Reading a helix-turn-helix surface through a string of minibinder variants

The site on this helix-turn-helix protein from Enhygromyxa salina poses a mixed chemical problem. Its middle is greasy, built mostly from leucines on several helices. Around that patch sit aspartates, along with a stretch where backbone polar groups are open to a partner. A binder has to cover the leucines without burying charge badly, and also has to deal with the acids at the rim. The starting point is a 76-residue helical minibinder.

Target: MVGDRQLATPCNVALVPTRPLHELLAWNVRRLSHVRGIPLPTLAATIGITPARLDAIFTGDFDPDLDLLNKIANALGVGVGDILADTKLN
Starting binder: MSPLALFVNVVLRHRDSWPLSPEEIARASVEELIRILEAFAREDGVASEREIRNMRRLFERNPPQLRQLLIELVQQ

Predicted complex (target, then binder):
């Protein structure tokens, strides 16, 4: 755990990056949607939600449950671990 | 913080030091996996005890799903 000795710095003092769930989803789902050529409105239709609800997931205004995460992953042809990956920080 | 978000954040933060291989996670008791998650969450110091308790309940109510997600996340 990050100690107190550097708390005066405005940047993130955590030694292990953490991102909110909605930021991981926004990054990975948008990226995978683009790579696989699936427009976000088409993705939303496939999983049975509105594009506005999908956007609310990305902004953190709606908390998806595990079933919805599985539907998103399945629609993109990946596993749930792939839509939650935080590999860009390596 | 939702219990799912806490679970994901704890696992991703500690995946490089996770004490069990994927094969060991597949065979471990649900209680052992939960105790590891709780220990890491308390070490991080950002979640309240109520939030940690809600994460435990999420795992207890969805054991195969959270076990599988744990395996997938530690392999990222």
């Amino acid at each position: 755990m990050v100690g107190d000795r550097q708390l005066a710095t405005p940047c993130n003092v955590a030694l292990v990056p953490t991102r909110p769930l909605h930021e991981l989803l926004a990054w990975n789902v948008r990226r995978l949607s683009h790579v696989r050529g699936i427009p976000l409105p088409t993705l939303a239709a496939t999983i049975g939600i509105t594009p506005a609800r999908l956007d609310a997931i990305f902004t953190g205004d709606f908390d998806p449950d595990l079933d919805l995460l599985n539907k998103i992953a399945n629609a993109l042809g990946v596993g749930v671990g792939d839509i939650l990956a935080d590999t860009k920080l390596n | 913080m939702s219990p799912l978000a806490l679970f994901v954040n704890v696992v991703l933060r500690h995946r490089d030091s996770w004490p069990l291989s994927p094969e060991e996670i597949a065979r471990a008791s649900v209680e052992e996996l939960i105790r590891i998650l709780e220990a890491f969450a308390r070490e991080d110091g950002v979640a309240s005890e109520r939030e940690i308790r809600n994460m435990r309940r999420l795992f207890e109510r969805n054991p195969p799903q959270l076990r599988q997600l744990l395996i997938e996340l530690v392999q990222q």

In the starting model, the binder's Ala5 and Val8, on its first helix, sit against the target's Leu21, and Val8 also reaches Leu84. From the binder's last helix, Gln65 covers the target's Leu66, Leu69 covers Val80 and Leu84, and Leu73 adds to the contact with Leu84. Glu72 hydrogen-bonds to the backbone of Gly81, and Gln76, at the tail, lies on Ala85.

The structures are modelled, and every effect on binding described here comes from a computed interface score, not from an experiment. Each variant is built on the best design so far and replaces it only if it scores better.

The first variant is L12K, on the binder's first helix. Predicted binding is essentially unchanged, so the starting design stays. Leu12 only grazes the target's Leu24, Leu84 and Asp86. Lys12 forms a salt bridge with Asp86 and a hydrogen bond to the backbone of Leu84, while Val8 and Leu73 of the binder lose their contacts with Leu84. The new polar contacts may simply be offset by the lost greasy ones.

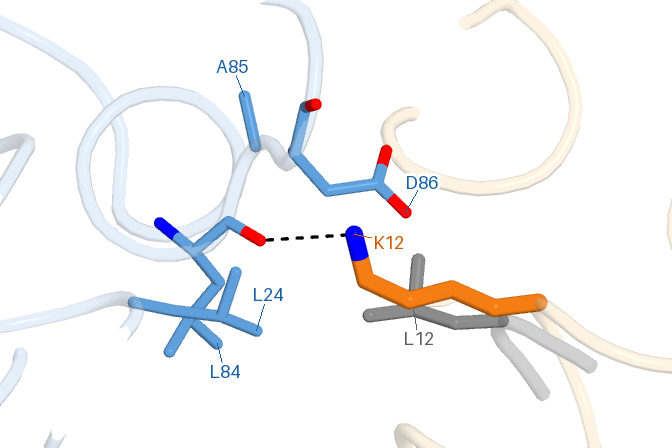
Close-up of L12K beside the target's Leu24, Leu84, Ala85 and Asp86, with the old side chain gray, the new one orange and the target's residues blue. In every panel, a dashed line is a polar contact in that particular model; some don't hold up in repeat predictions, and the text doesn't count them.

Next comes V8K, one helical turn earlier. Predicted affinity falls sharply, and the mutation is dropped. Val8 rests on the target's Leu21 and Leu84; with lysine there, the model no longer places the interface reliably. A likely reason is that a charged side chain is a poor replacement for a small greasy one among leucines.

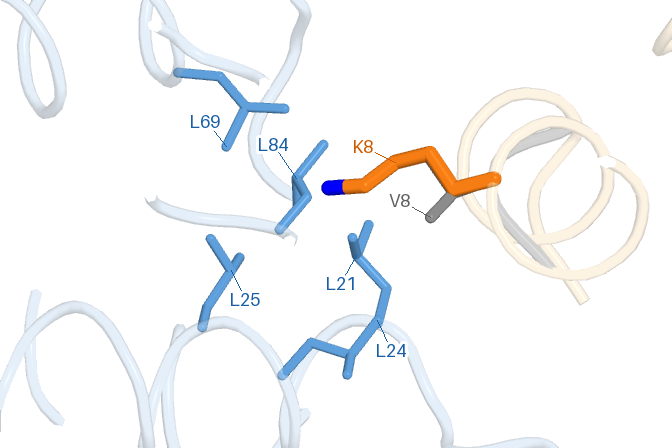
Close-up of V8K, laid onto the earlier design's pose, near the target's Leu21, Leu24, Leu25, Leu69 and Leu84.

A5R + L12K + D16G + P63A brings the lysine back with three other mutations. This variant outperforms the starting design in silico and becomes the best design so far. Lys12 again pairs with the target's Asp86 and bonds to the backbone of Leu84, and the binder's Arg15 also forms a salt bridge with Asp86. Arg5 has only light contact with Pro20 and Leu21, where Ala5 sat on Leu21. Positions 16 and 63 have no steady contact before or after. The pose shifts too, so the gain can't be assigned to any one mutation.

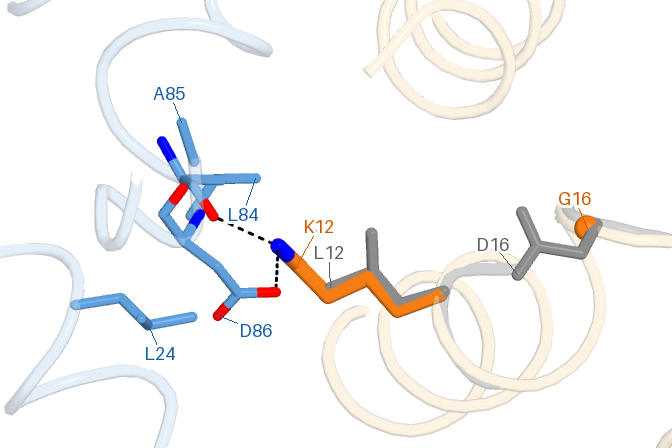
Close-up of L12K and D16G, with the old binder laid onto the new pose, near the target's Leu24, Leu84, Ala85 and Asp86.

E43P changes the binder's third helix, away from the main patch. Predicted binding is about the same, so the mutation is not carried forward. Glu43 lies against the target's Leu7, and Pro43 has no steady contact there. The pose moves a little, and losing this outlying contact appears to cost little.

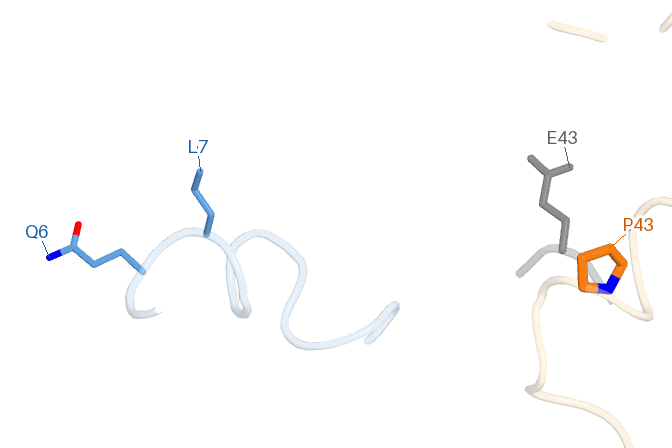
Close-up of E43P near the target's Gln6 and Leu7.

Q65S + Q76A shortens two glutamines on the binder, one on the last helix and one at the tail. The pair is predicted to impair binding severely, and both glutamines stay. Gln65 covers the target's Leu66, while Gln76 lies on Ala85 and hydrogen-bonds to the backbone of Gly81. The variant has no dependable modelled placement. Alanine can't make that side-chain hydrogen bond, which may contribute, but the two mutations are not separated.

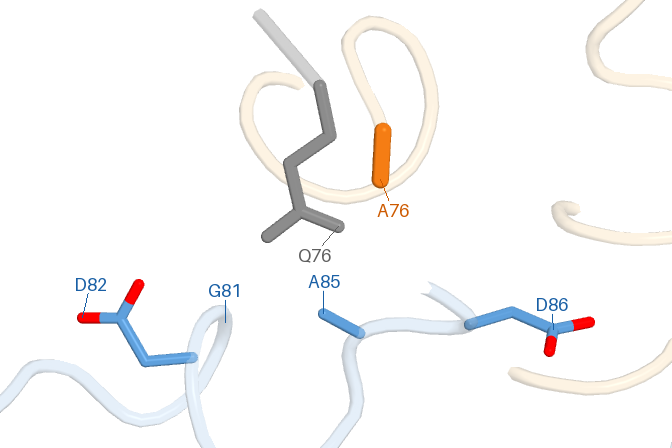
Close-up of Q76A near the target's Gly81, Asp82, Ala85 and Asp86.

R13M + E43L pairs a first-helix mutation with another at position 43. Computed binding goes down, and the best design so far stands. Met13 actually makes firmer contact with the target's Val16 than Arg13 does, while Leu43 loses the contact with Leu7. Since E43P loses that same contact at little cost, the contacts don't explain the drop.

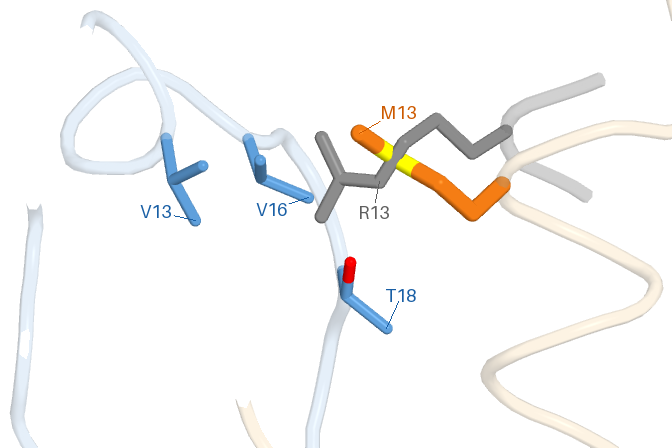
Close-up of R13M near the target's Val13, Val16 and Thr18.

V30T + L58W touches the third helix and the start of the last one. Computed binding goes up by a large margin, and both mutations are carried forward. Neither old side chain has a steady contact; Trp58 now brushes the target's Leu66, while Thr30 still touches nothing. The pose shifts, bringing the binder's Ser2 against Asp63 and Leu4 against Leu21, though Leu4 leaves Leu66 and Glu72 loses its contacts with Gly81. The broad aromatic ring may help cover the greasy surface, but the two mutations were not tested apart.

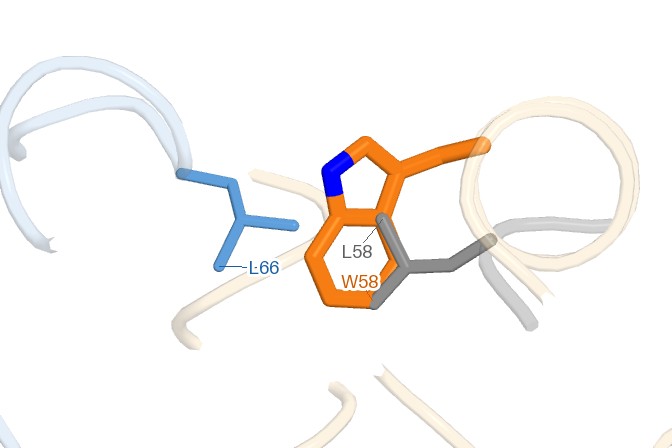
Close-up of L58W near the target's Leu66.

In this new pose Arg5 of the binder lies on the target's Leu21 and forms a salt bridge with Asp63. R5L + R13M + L66S + L73I changes it along with three other positions. Predicted affinity falls steeply, and none of the four is kept. Leu5 only skims Arg19 and Leu21, Ser2 lets go of Asp63, and Ser66 has a weaker hold on the target's Leu66 than the binder's Leu66 had. Glu72 gains hydrogen bonds to the backbone of Val80 and Gly81, evidently not enough to compensate. Leucine can't pair with an aspartate, which is one plausible part of the loss.

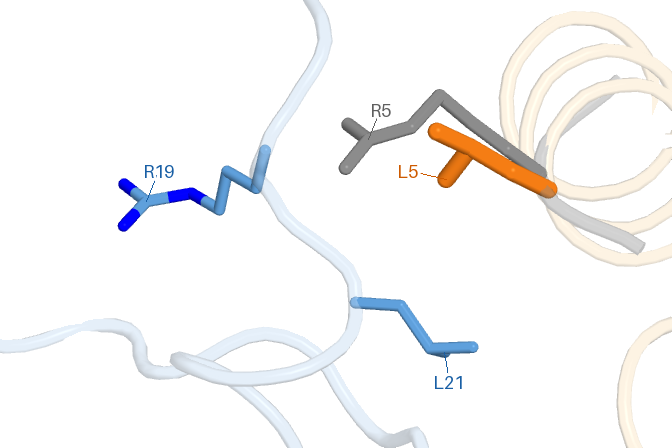
Close-up of R5L, with the old binder laid onto the new pose, near the target's Arg19 and Leu21.

L4F tests a larger greasy side chain near the start of the first helix. It badly underperforms the best design so far in silico, so leucine remains. Leu4 sits among the target's Leu21, Pro64 and Leu69, and the phenylalanine variant has no settled pose. Phenylalanine is just as greasy, so its greater bulk is the likelier problem.

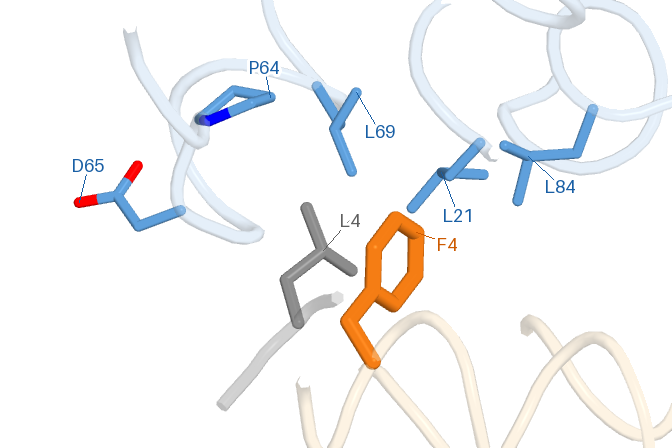
Close-up of L4F near the target's Leu21, Pro64, Asp65, Leu69 and Leu84.

L4K puts a positive charge at the same position. This mutation, too, is predicted to impair binding greatly, and it is rejected. The contacts with Leu21, Pro64 and Leu69 can't be relied on in the variant's model. Lysine would have to bring its charge into greasy surroundings, a probable penalty even with acids nearby.

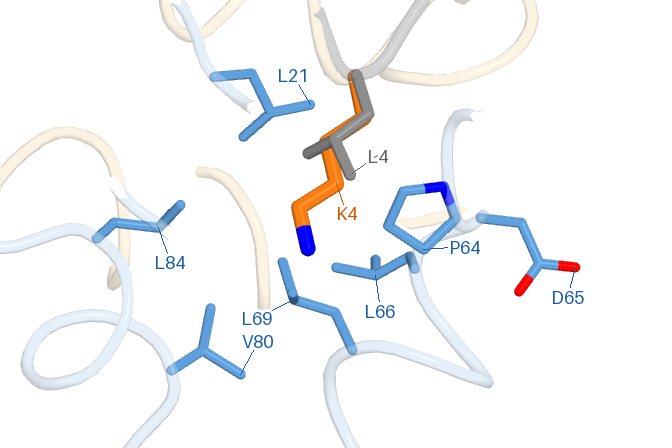
Close-up of L4K, laid onto the earlier design's pose, near the target's Leu21, Pro64, Asp65, Leu66, Leu69, Val80 and Leu84.

R5V + K12E + L66F + E72N changes four interface positions. Predicted binding is greatly reduced, and the best design so far is unchanged. Before the change, Arg5 pairs with the target's Asp63 and Lys12 with Asp86; valine gives up the first charge, and glutamate reverses the second. The interface is no longer modelled with confidence. Losing attraction to the acids is a reasonable suspicion, but the blame can't be divided among the four.

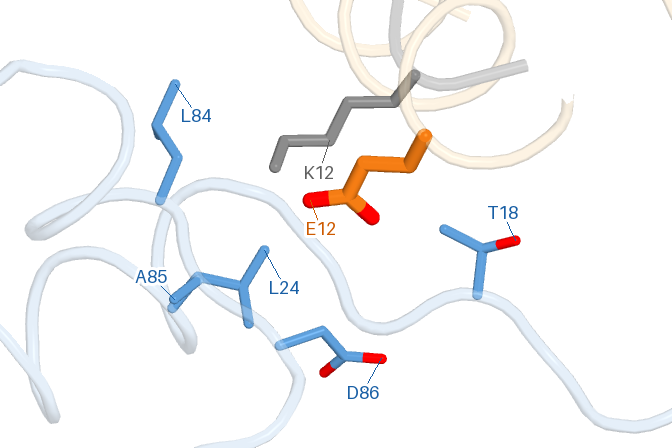
Close-up of K12E near the target's Thr18, Leu24, Leu84, Ala85 and Asp86.

R5Y + R13Q + L69W + L73K again changes both helices. Predicted affinity drops heavily, and the variant is discarded. Arg5 holds Leu21 and Asp63, and the binder's Leu69 covers Val80 and Leu84; neither set of contacts survives in a trustworthy model. Tyrosine has no positive charge for Asp63, and tryptophan is much bulkier than leucine, so either could contribute.

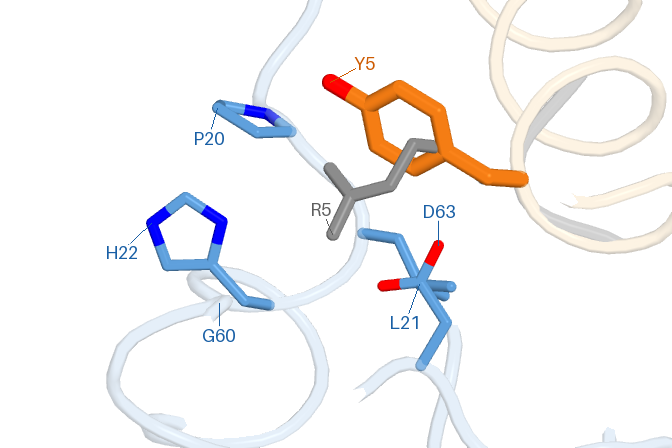
Close-up of R5Y, laid onto the earlier design's pose, near the target's Pro20, Leu21, His22, Gly60 and Asp63.

R5A isolates position 5. Computed binding goes down by a large margin, and arginine stays. Ala5 still rests on the target's Leu21, but the salt bridge with Asp63 is gone, and so is Ser2's hydrogen bond to the same aspartate. With the greasy contact intact, the missing charge is the most likely reason.

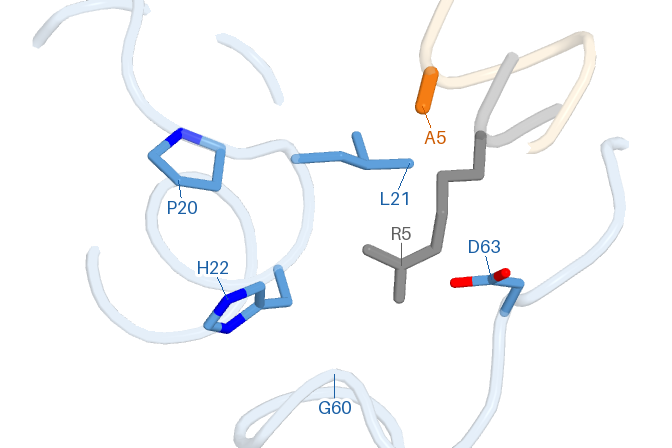
Close-up of R5A near the target's Pro20, Leu21, His22, Gly60 and Asp63.

R5N asks whether a polar but uncharged side chain will do there. The answer in silico is a large loss, with predicted binding far below that of the best design so far, which is retained. Asn5 touches Leu21 but doesn't pair with Asp63, and Ser2 loses that aspartate entirely. Glu72 regains a hydrogen bond to the backbone of Gly81. Polarity without a positive charge seems insufficient.

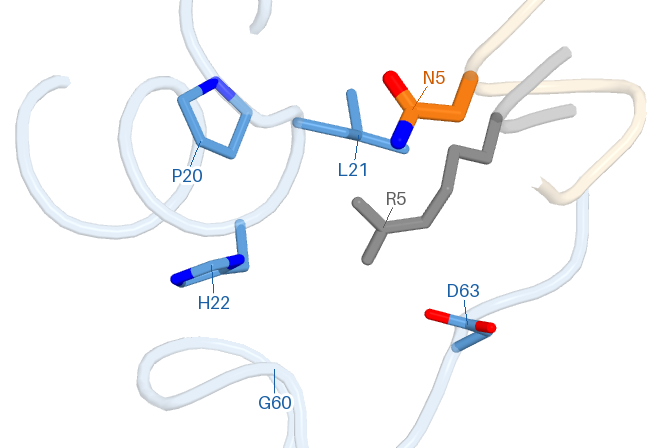
Close-up of R5N near the target's Pro20, Leu21, His22, Gly60 and Asp63.

L4A + R5V + R13E + E72R combines a trimmed Leu4 with three other mutations. It is predicted to impair binding severely, and nothing is carried forward. Leu4's contacts with Leu21, Pro64 and Leu69 and Arg5's salt bridge with Asp63 are all lost from any dependable model. Alanine offers less greasy surface than leucine, and valine offers no charge, but the variant doesn't show which loss matters more.

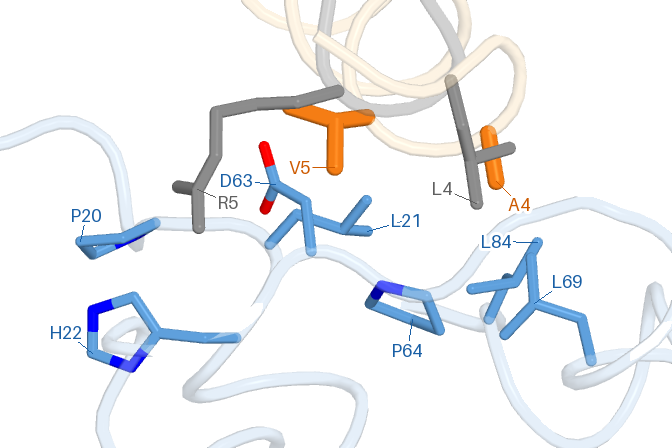
Close-up of L4A and R5V near the target's Pro20, Leu21, His22, Asp63, Pro64, Leu69 and Leu84.

R5E reverses the charge at position 5. Predicted affinity falls, plainly but less than with alanine or asparagine, and arginine remains. Glu5 still lies on Leu21 but loses Asp63, as does Ser2, while Glu72 bonds to the backbone of Gly81. Two negative groups should repel, which fits a loss; why it is milder than the neutral replacements isn't clear from the contacts.

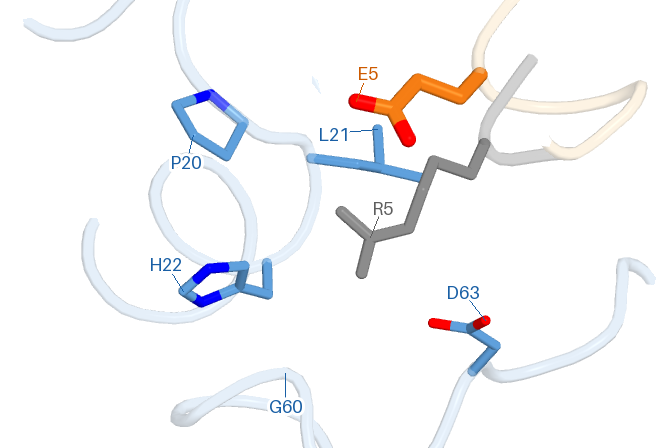
Close-up of R5E near the target's Pro20, Leu21, His22, Gly60 and Asp63.

N9R sits further along the first helix. This mutation is predicted to improve binding, and it joins the best design so far. Asn9 lightly touches the target's Thr18 and Leu21; Arg9 keeps only a light touch on Thr18. The listed contacts therefore don't explain the gain.

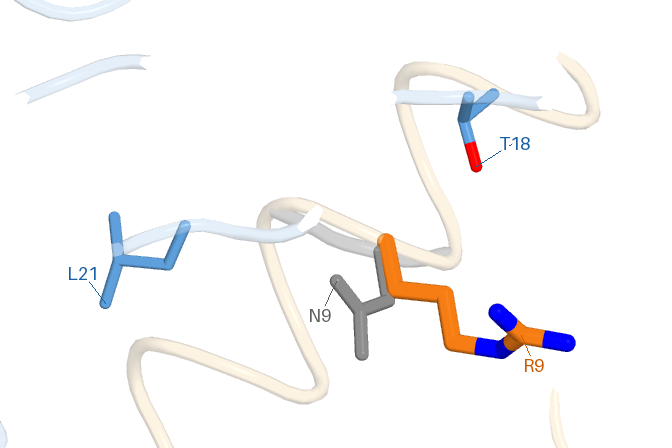
Close-up of N9R near the target's Thr18 and Leu21.

L4Y returns to position 4 with a large side chain that is partly polar. Predicted binding is strongly reduced, and leucine is kept. Leu4 now rests on the target's Leu21 and Leu69, and the tyrosine variant gives no reliable placement. As with phenylalanine, size is a likely obstacle.

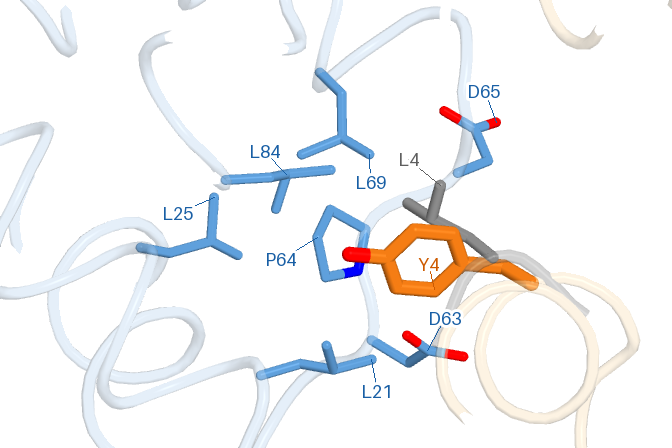
Close-up of L4Y near the target's Leu21, Leu25, Asp63, Pro64, Asp65, Leu69 and Leu84.

R9K + R13W + R15K + L66A changes three arginines and a leucine. The variant far underperforms in silico and is not adopted. Lys15 loses Arg15's salt bridge with Asp86 despite keeping the positive charge, Trp13 has a looser hold on Thr18 than Arg13, and Ala66 only grazes the target's Leu66. Trp58 settles more firmly on that leucine, but Ser2 and Asn62 of the binder lose contacts. Less greasy surface at position 66 may contribute, though no single mutation can be blamed.

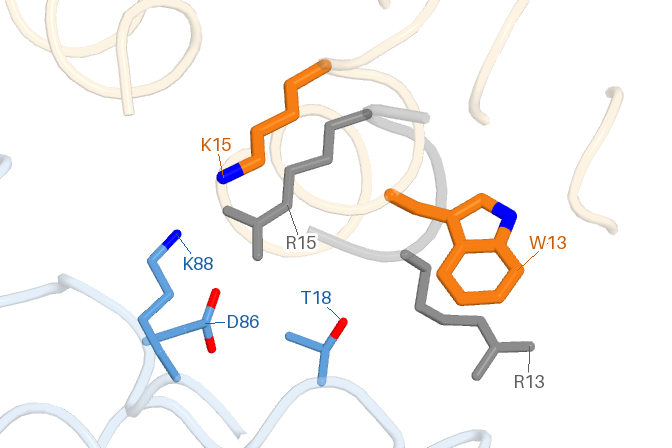
Close-up of R13W and R15K near the target's Thr18, Asp86 and Lys88.

The best design overall is therefore the one reached with N9R. It carries A5R + L12K + D16G + P63A + V30T + L58W + N9R relative to the start, and its predicted binding is far better.

Final binder: MSPLRLFVRVVKRHRGSWPLSPEEIARASTEELIRILEAFAREDGVASEREIRNMRRWFERNAPQLRQLLIELVQQ

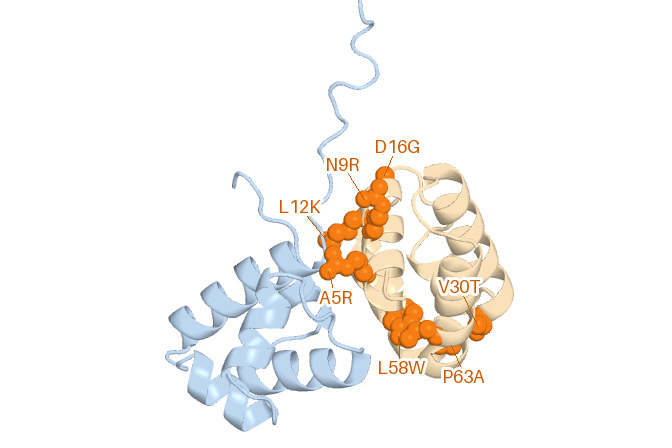
The whole final complex, with the target pale blue, the binder pale orange and the side chains that differ from the start shown as orange spheres.

What does this target want from a binder? The predictions favor a compact greasy core with positive charge placed at its acidic edge. At position 4, leucine suits the surface around the target's Leu21 and Leu69: phenylalanine, tyrosine and lysine each fail there alone. Position 8 favors valine over lysine. Leu69 of the binder covers Val80 and Leu84, and its Leu66 meets the target's Leu66, but replacements at these two were tried only in groups.

Position 5 gives the clearest charge lesson. Arginine touches Leu21 and pairs with Asp63, and alanine, asparagine and glutamate each lose predicted affinity on their own. Lysine was not tried there. Lys12 and Arg15 both address Asp86, though L12K alone changed nothing at the start, so its benefit may depend on context. Arginine at position 9 is favored over asparagine for reasons the contacts leave open. Tryptophan at 58 is promising, but it arrived together with V30T.

At the tail end, keeping Gln65 and Gln76 is the cautious choice, since losing both is costly and Gln76 reaches the backbone of Gly81. The things to avoid are charge in the leucine pocket, bulky rings at position 4, and giving up the positive charge facing Asp63.